A binder to the PrcB C-terminal domain-containing protein from Tumebacillus avium faces a mixed surface. The site spans helices and loops in which leucine, valine, proline and phenylalanine lie among lysines and many acidic residues. The problem is to cover the nonpolar groups while accommodating the charges beside them. Every structure and outcome described here is a computational prediction, not a measurement.

Target sequence: MFGDSRGMKVVRRKRFLIVVFLLCATTVSGCSNQGEQVPFEILLNGVDRAVWFQDTADPGALYVPLASKEDLASYVTGIEERQKETPFPPAELKQIEFDQEVGVYLTQGHKGFQEYWVEVERIEKQGQQVSVLANVTQPKGAAADMSSYRVTLLKLKKSDLPHGNVKFVFYDQDGKVLAEKSVTL

Starting minibinder, 66 residues: MTAEQRYHRSTKELVARLRAAGEEPGGETARRLLNRPVEEYSDSEFVDFLELRAEARRQARELAAQ

Predicted starting complex, target first:
């Protein structure tokens, strides 16, 4: 069906999302692997309290899968090389068991006095690709009373994902590719 | 050498330098983690180790700015 999903979010951001999500999961889940939805659990959607605005350089946007301790180390290395900052990792990463699970980490980085965040609308798999479809909030002009480094952290079960070399592609609400990264599952 | 092995070695060196300067990054957690090979860390222990590294690097920057 139509790829532009912004109109679907008329809901006041509460109970309706849960009902719609459940109905989609139960009715469409045939044995087909074409554009199949992937269930996920939200571990963090908020401010990473280890990073405080105004006193730290912006580590920048980051959209990555985390499938191993090596992936975690590479994530930290990338920040340390780009920004010379070393933010604390979110404690919620401890809820991921990499033998059986994959983390998905999304941030727009440290934004001045304006609030930014990323919501994941859905995750789909097809062949050896996993597509993370996000809604990226843009500032509305008014100065925020505070600024933050906002993070979305999810986990997925490896049993719900393709095996082998898997390409994660992150999209915004307009279908633009934000990032892509492959991991071995 | 893996990325986690590089991190382990560089963090051990950094903590040793900070301790010689009178700092104590990570405290007892640092002592417990750094005395074990990184290959033996659980996933949760590895996250604790990354927190230790972040604190050690912050302390080193503060010390160098003095």
């Amino acid at each position: 069906m139509f790829g532009d999903s912004r109109g679907m979010k008329v809901v006041r951001r509460k109970r309706f999302l849960i009902v719609v999500f459940l109905l989609c999961a139960t009715t469409v889940s045939g044995c087909s692997n074409q554009g199949e939805q992937v269930p996920f659990e939200i571990l963090l959607n908020g401010v990473d309290r280890a990073v405080w605005f105004q006193d730290t350089a912006d580590p920048g946007a980051l959209y990555v899968p985390l499938a191993s301790k090596e992936d975690l180390a590479s994530y930290v290395t990338g920040i340390e090389e780009r920004q010379k900052e070393t933010p604390f990792p979110p404690a919620e990463l401890k809820q991921i068991e990499f033998d059986q699970e994959v983390g998905v980490y999304l941030t727009q980085g440290h934004k001045g006095f304006q609030e930014y965040w990323v919501e994941v609308e859905r995750i789909e798999k097809q062949g050896q690709q996993v597509s993370v479809l996000a809604n990226v909030t843009q500032p509305k002009g008014a100065a925020a009373d505070m600024s933050s480094y906002r993070v979305t952290l999810l986990k997925l079960k490896k049993s719900d994902l393709p095996h082998g070399n898997v390409k994660f592609v992150f999209y915004d609400q307009d279908g633009k590719v934000l990032a892509e990264k492959s991991v071995t599952l | 050498m893996t990325a986690e092995q590089r991190y382990h070695r560089s963090t051990k060196e950094l903590v040793a330098r900070l301790r010689a300067a009178g700092e104590e990054p990570g405290g007892e957690t640092a002592r417990r983690l750094l005395n074990r090979p990184v290959e033996e860390y659980s996933d949760s222990e590895f996250v604790d180790f990354l927190e230790l590294r972040a604190e050690a690097r912050r302390q080193a920057r503060e010390l160098a700015a003095q």

The binder meets the site mainly through helices 1 and 3. Each candidate carries one binder mutation and is compared with the parent sequence, the best design up to that point.

## Candidate 1: V47D

V47D, in helix 3, scores far below the parent sequence. Valine rests against target P89, L93 and K94, whereas the aspartate variant yields no reliable model of the complex. Burying a carboxylate in this largely nonpolar patch probably costs too much lost hydration.

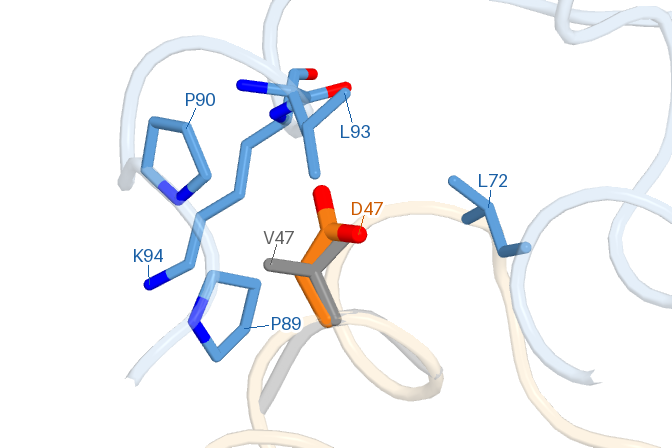
V47D overlaid on the parent's pose near target P89, L93 and K94, with the old side chain gray, the new one orange and target residues blue. The close-ups each come from a single predicted structure, whose polar contacts are dashed; the description keeps to bonds found in a majority of the models.

## Candidate 2: F46K

The neighboring mutation F46K also ranks far worse. Phenylalanine lies against target K69 and L72; with lysine, the binder's placement becomes uncertain. A charged group is presumably a poor substitute for a ring covering leucine and the hydrocarbon stem of a lysine.

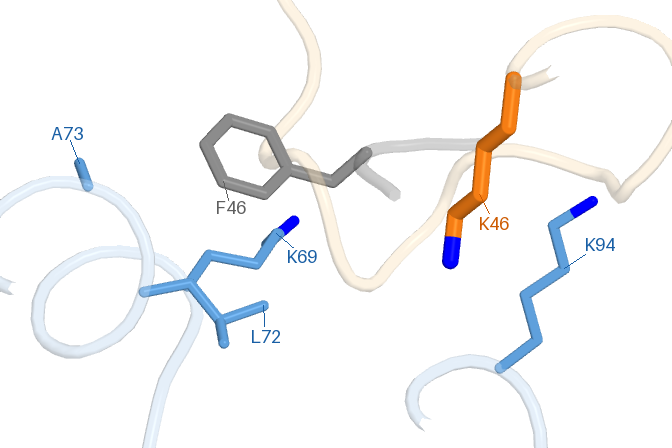
F46K overlaid on the parent's pose beside target K69 and L72.

## Candidate 3: D43N

D43N, early in helix 3, leaves the score essentially unchanged and is not kept. The amide removes a negative charge near target E97, retains contact with F98, and shifts a backbone hydrogen bond from F98 to I96. Relieving this repulsion brings no evident net gain.

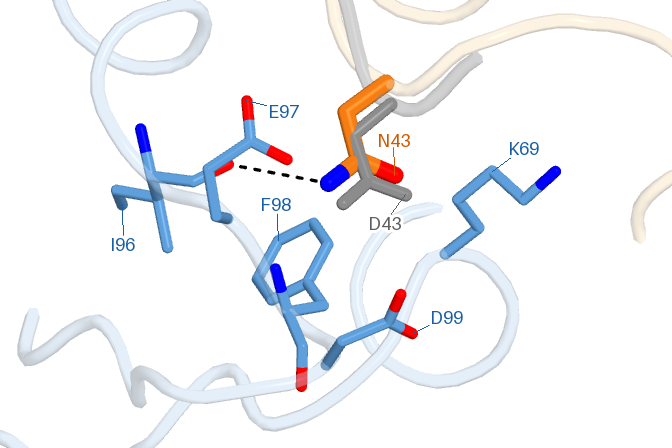
D43N with target I96, E97 and F98.

## Candidate 4: D48A

D48A is expected to hurt greatly. This helix 3 aspartate forms a salt bridge with target K94, which alanine cannot do, and the variant has no dependable predicted arrangement. The charge pair may help fix the helix in place.

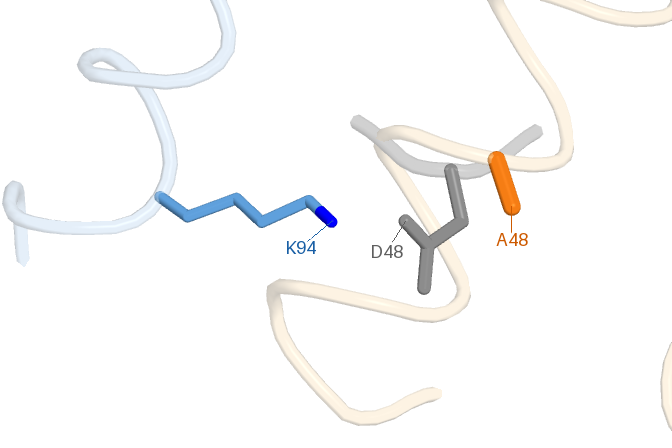
D48A overlaid on the parent's pose next to target K94.

## Candidate 5: E4A

E4A, in helix 1, scores above the parent sequence and is carried forward. Glutamate places its charge close to target E70, while alanine removes that charge and hydrogen-bonds to E70 through its backbone. Binder Y7 also gains close contact with target E80. Less repulsion plausibly lets the start of the helix settle against the target.

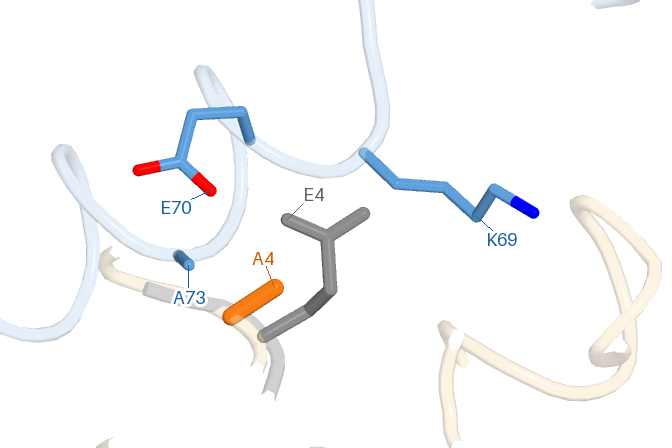
E4A with target K69, E70 and A73.

## Candidate 6: F46E

By the score, F46E is far inferior. In the current parent sequence, the helix 3 phenylalanine touches target K69, L72 and A73; with glutamate, no trustworthy complex emerges. Although it could in principle pair with K69, glutamate fares poorly just as lysine does, suggesting that either charge is unwelcome.

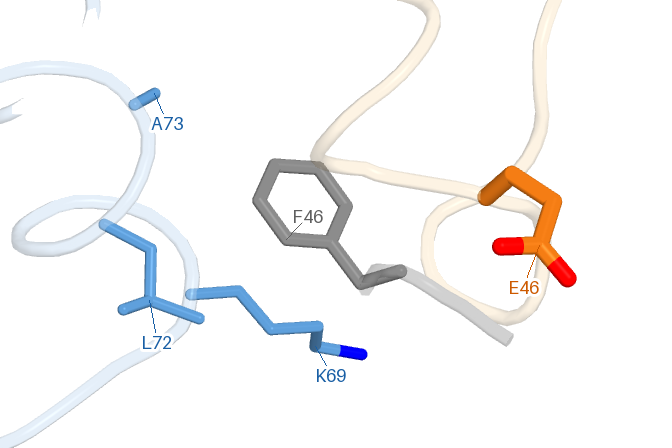
F46E overlaid on the parent's pose near target K69, L72 and A73.

## Candidate 7: L50Y

L50Y ranks far worse than the parent sequence. Leucine, in the middle of helix 3, fits among target L72, V76 and P89, but the tyrosine variant cannot be positioned with confidence. A rigid ring ending in a hydroxyl may be too large or too polar for this space.

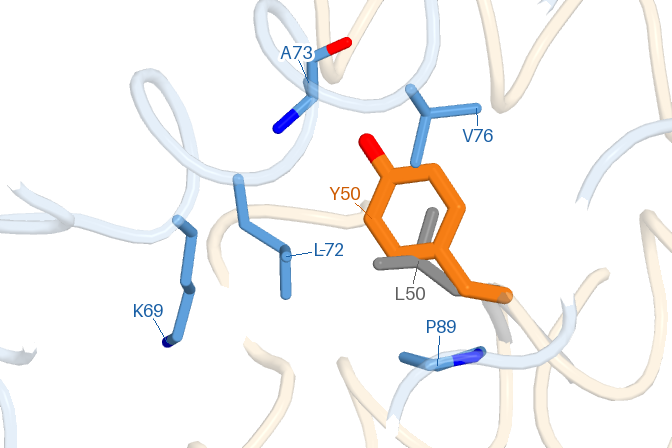
L50Y among target L72, V76 and P89.

## Candidate 8: R57Y

R57Y, farther along helix 3, is expected to help and joins E4A in the parent sequence. Arginine forms a salt bridge with target E80 and hydrogen bonds to T86 and the K84 backbone. Tyrosine gives these up to lie against T86, and binder Y7 loses its packing against E80. The contacts alone do not explain the improvement.

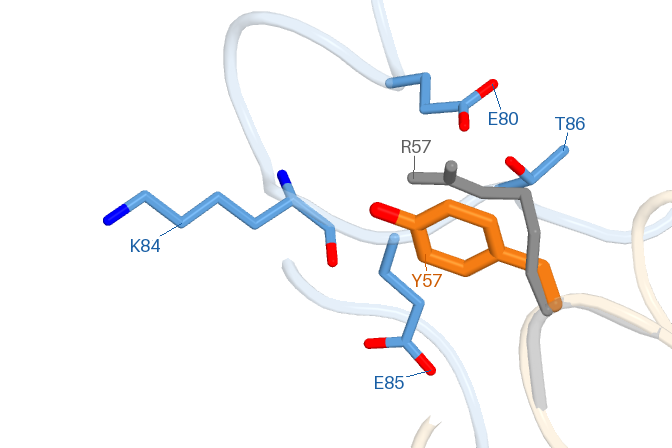
R57Y with target E80, K84 and T86.

## Candidate 9: Y7H

Y7H, in helix 1, scores far above the parent sequence and is retained. Tyrosine touches target V76 and T77 and hydrogen-bonds to E80 and the T77 backbone. Histidine still touches V76 and T77, adds contact with A73, and hydrogen-bonds to T77 and the A73 backbone. The smaller ring seems to fit the target helix more closely, with its nitrogens near suitable partners.

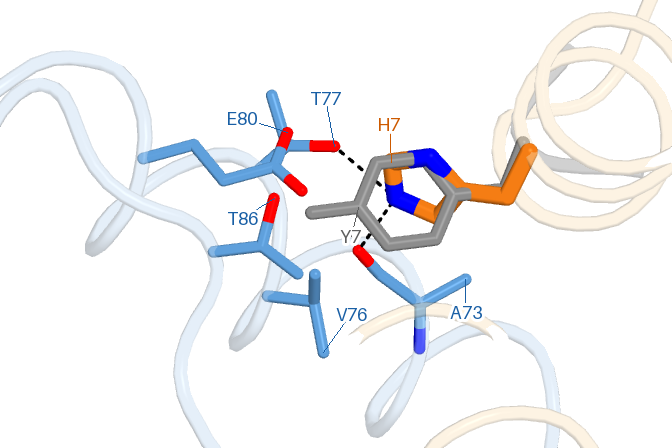
Y7H with target A73, V76, T77 and E80.

## Candidate 10: E51R

E51R, in helix 3, ranks worse. Glutamate touches target P89; arginine keeps that contact, hydrogen-bonds to the P89 backbone and reaches A91. However, binder R53 and Y57 both lose contact with target T86, so the local gain may come at the expense of the fit farther along the helix.

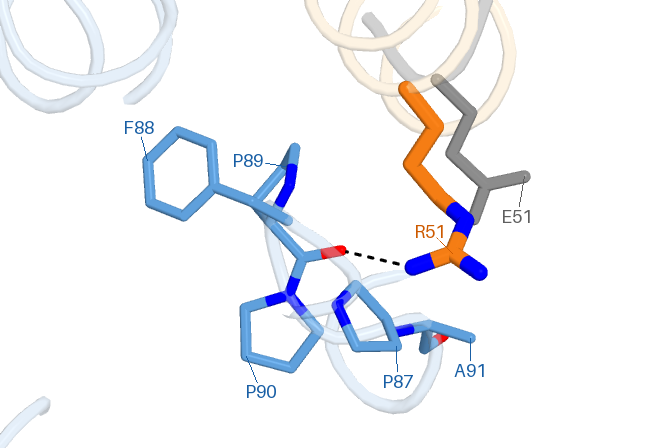
E51R with target P89 and A91.

## Candidate 11: F46M

F46M scores level with the parent sequence, so phenylalanine stays. Methionine covers the same target residues, K69, L72 and A73, and binder T2 gains contact with target E70. Nonpolar bulk, aromatic or not, appears sufficient here.

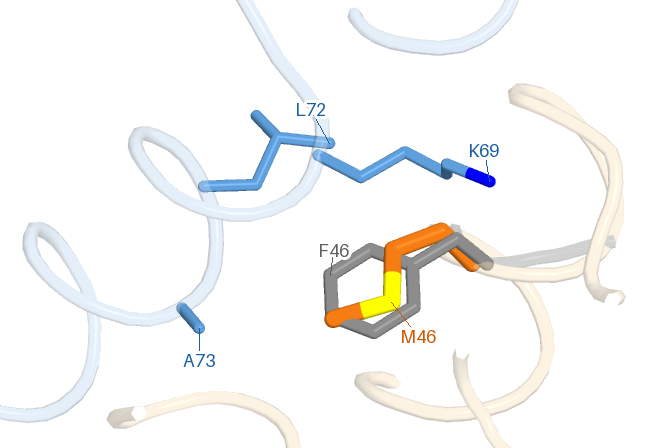
F46M with target K69, L72 and A73.

## Candidate 12: F46Y

F46Y is inferior by the score. Tyrosine maintains the contacts with target K69 and L72 but loses A73, and binder H7 loses its hydrogen bond to the A73 backbone. The added hydroxyl probably disturbs the fit where both binder helices meet A73, consistent with a nonpolar preference at position 46.

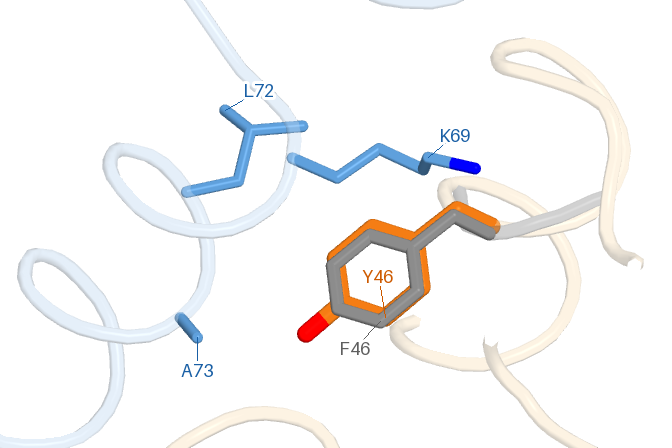
F46Y with target K69, L72 and A73.

## Candidate 13: E55L

E55L, in helix 3, is expected neither to help nor to hurt, and is set aside. Both side chains touch target F88. Binder E51 now also reaches F88, while binder D43 comes near the like charge of target E97. These changes may offset each other, or the position may simply be tolerant.

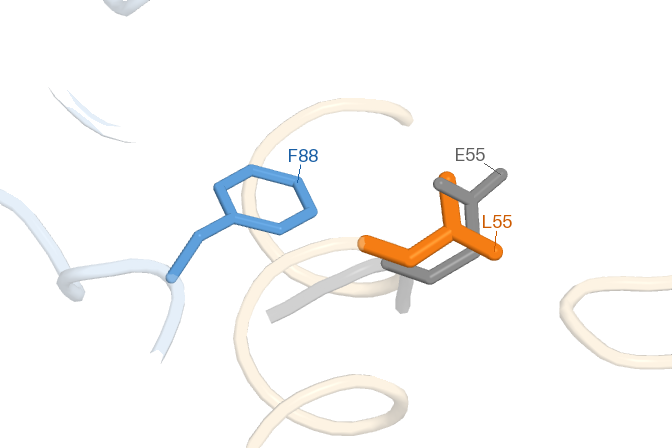
E55L beside target F88.

## Candidate 14: A3V

With A3V, in helix 1, the ranking holds about steady and alanine remains. Valine preserves alanine's contact with target A73 and its backbone hydrogen bond to E70, and also leans against E70. The extra methyl groups apparently fit but add little.

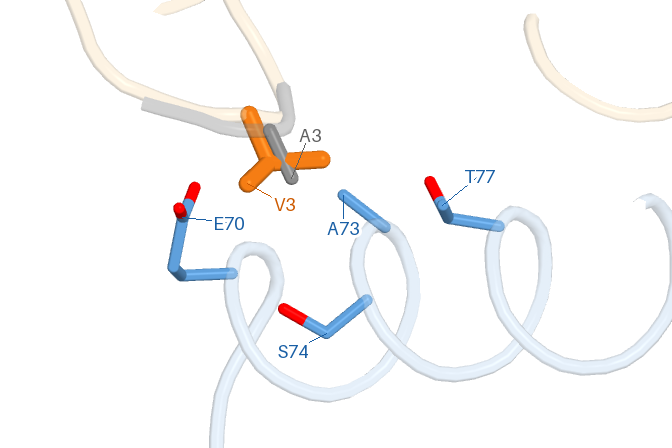
A3V with target E70 and A73.

## Candidate 15: Y41K

Y41K, in the loop before helix 3, scores about the same and is not adopted. Either residue hydrogen-bonds to target K69 through its backbone, which may explain the tolerance. Binder T2 and V38 gain hydrogen bonds to target E70 and K69, respectively, while binder F46 loses contact with target A73.

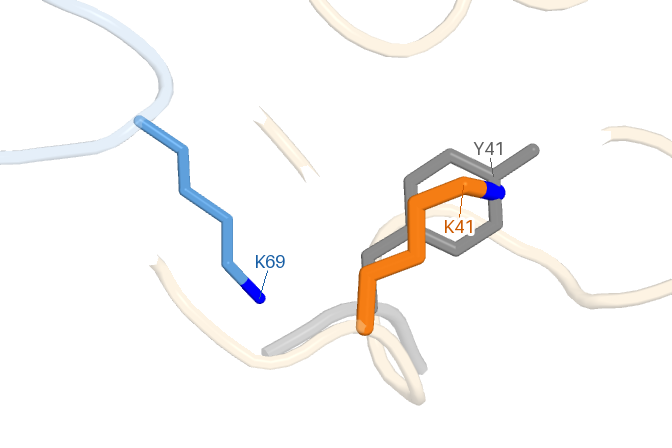
Y41K beside target K69.

## Candidate 16: H7R

H7R is expected to hurt substantially. Arginine keeps histidine's contact and hydrogen bond with target T77 and adds a salt bridge to E80, but leaves A73 and V76. Binder A3 also loses contact with A73. Like tyrosine, arginine reaches E80 and scores far below histidine, suggesting that a close fit at A73 matters more.

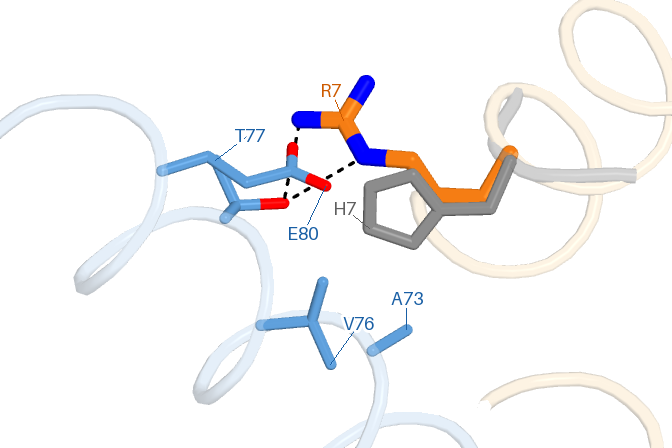
H7R with target A73, V76, T77 and E80.

## The resulting design

The best design is candidate 9, which combines E4A, R57Y and Y7H. It scores far above the starting minibinder, and its interface is predicted with confidence.

Final sequence: MTAAQRHHRSTKELVARLRAAGEEPGGETARRLLNRPVEEYSDSEFVDFLELRAEAYRQARELAAQ

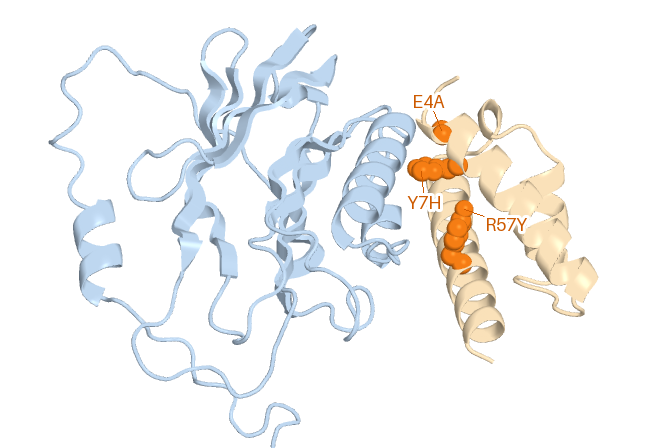
The final complex, with the target pale blue, the binder pale orange and the side chains changed by E4A, Y7H and R57Y as orange spheres.

## What this target wants

The predictions favor a nonpolar core on binder helix 3: phenylalanine or methionine at 46 against target K69, L72 and A73, valine at 47 against L93 and K94, and leucine at 50 against V76 and P89. Beside this core, they favor aspartate at 48 paired with target K94, and tyrosine over arginine at 57, against T86. The binder's R53 and R61 form modelled salt bridges with target E80 and E85, though neither is tested by mutation.

On helix 1, the predictions favor alanine over glutamate at 4, near target E70, and above all a compact, hydrogen-bonding histidine at 7, against A73, V76 and T77. Binder positions 3, 41, 43 and 55 tolerate the substitutions tried. The changes to avoid, by these predictions, are a charge at 46, aspartate at 47, tyrosine at 46 or 50, loss of the acid at 48, and arginine at 7 or 51, even where it offers a new polar contact.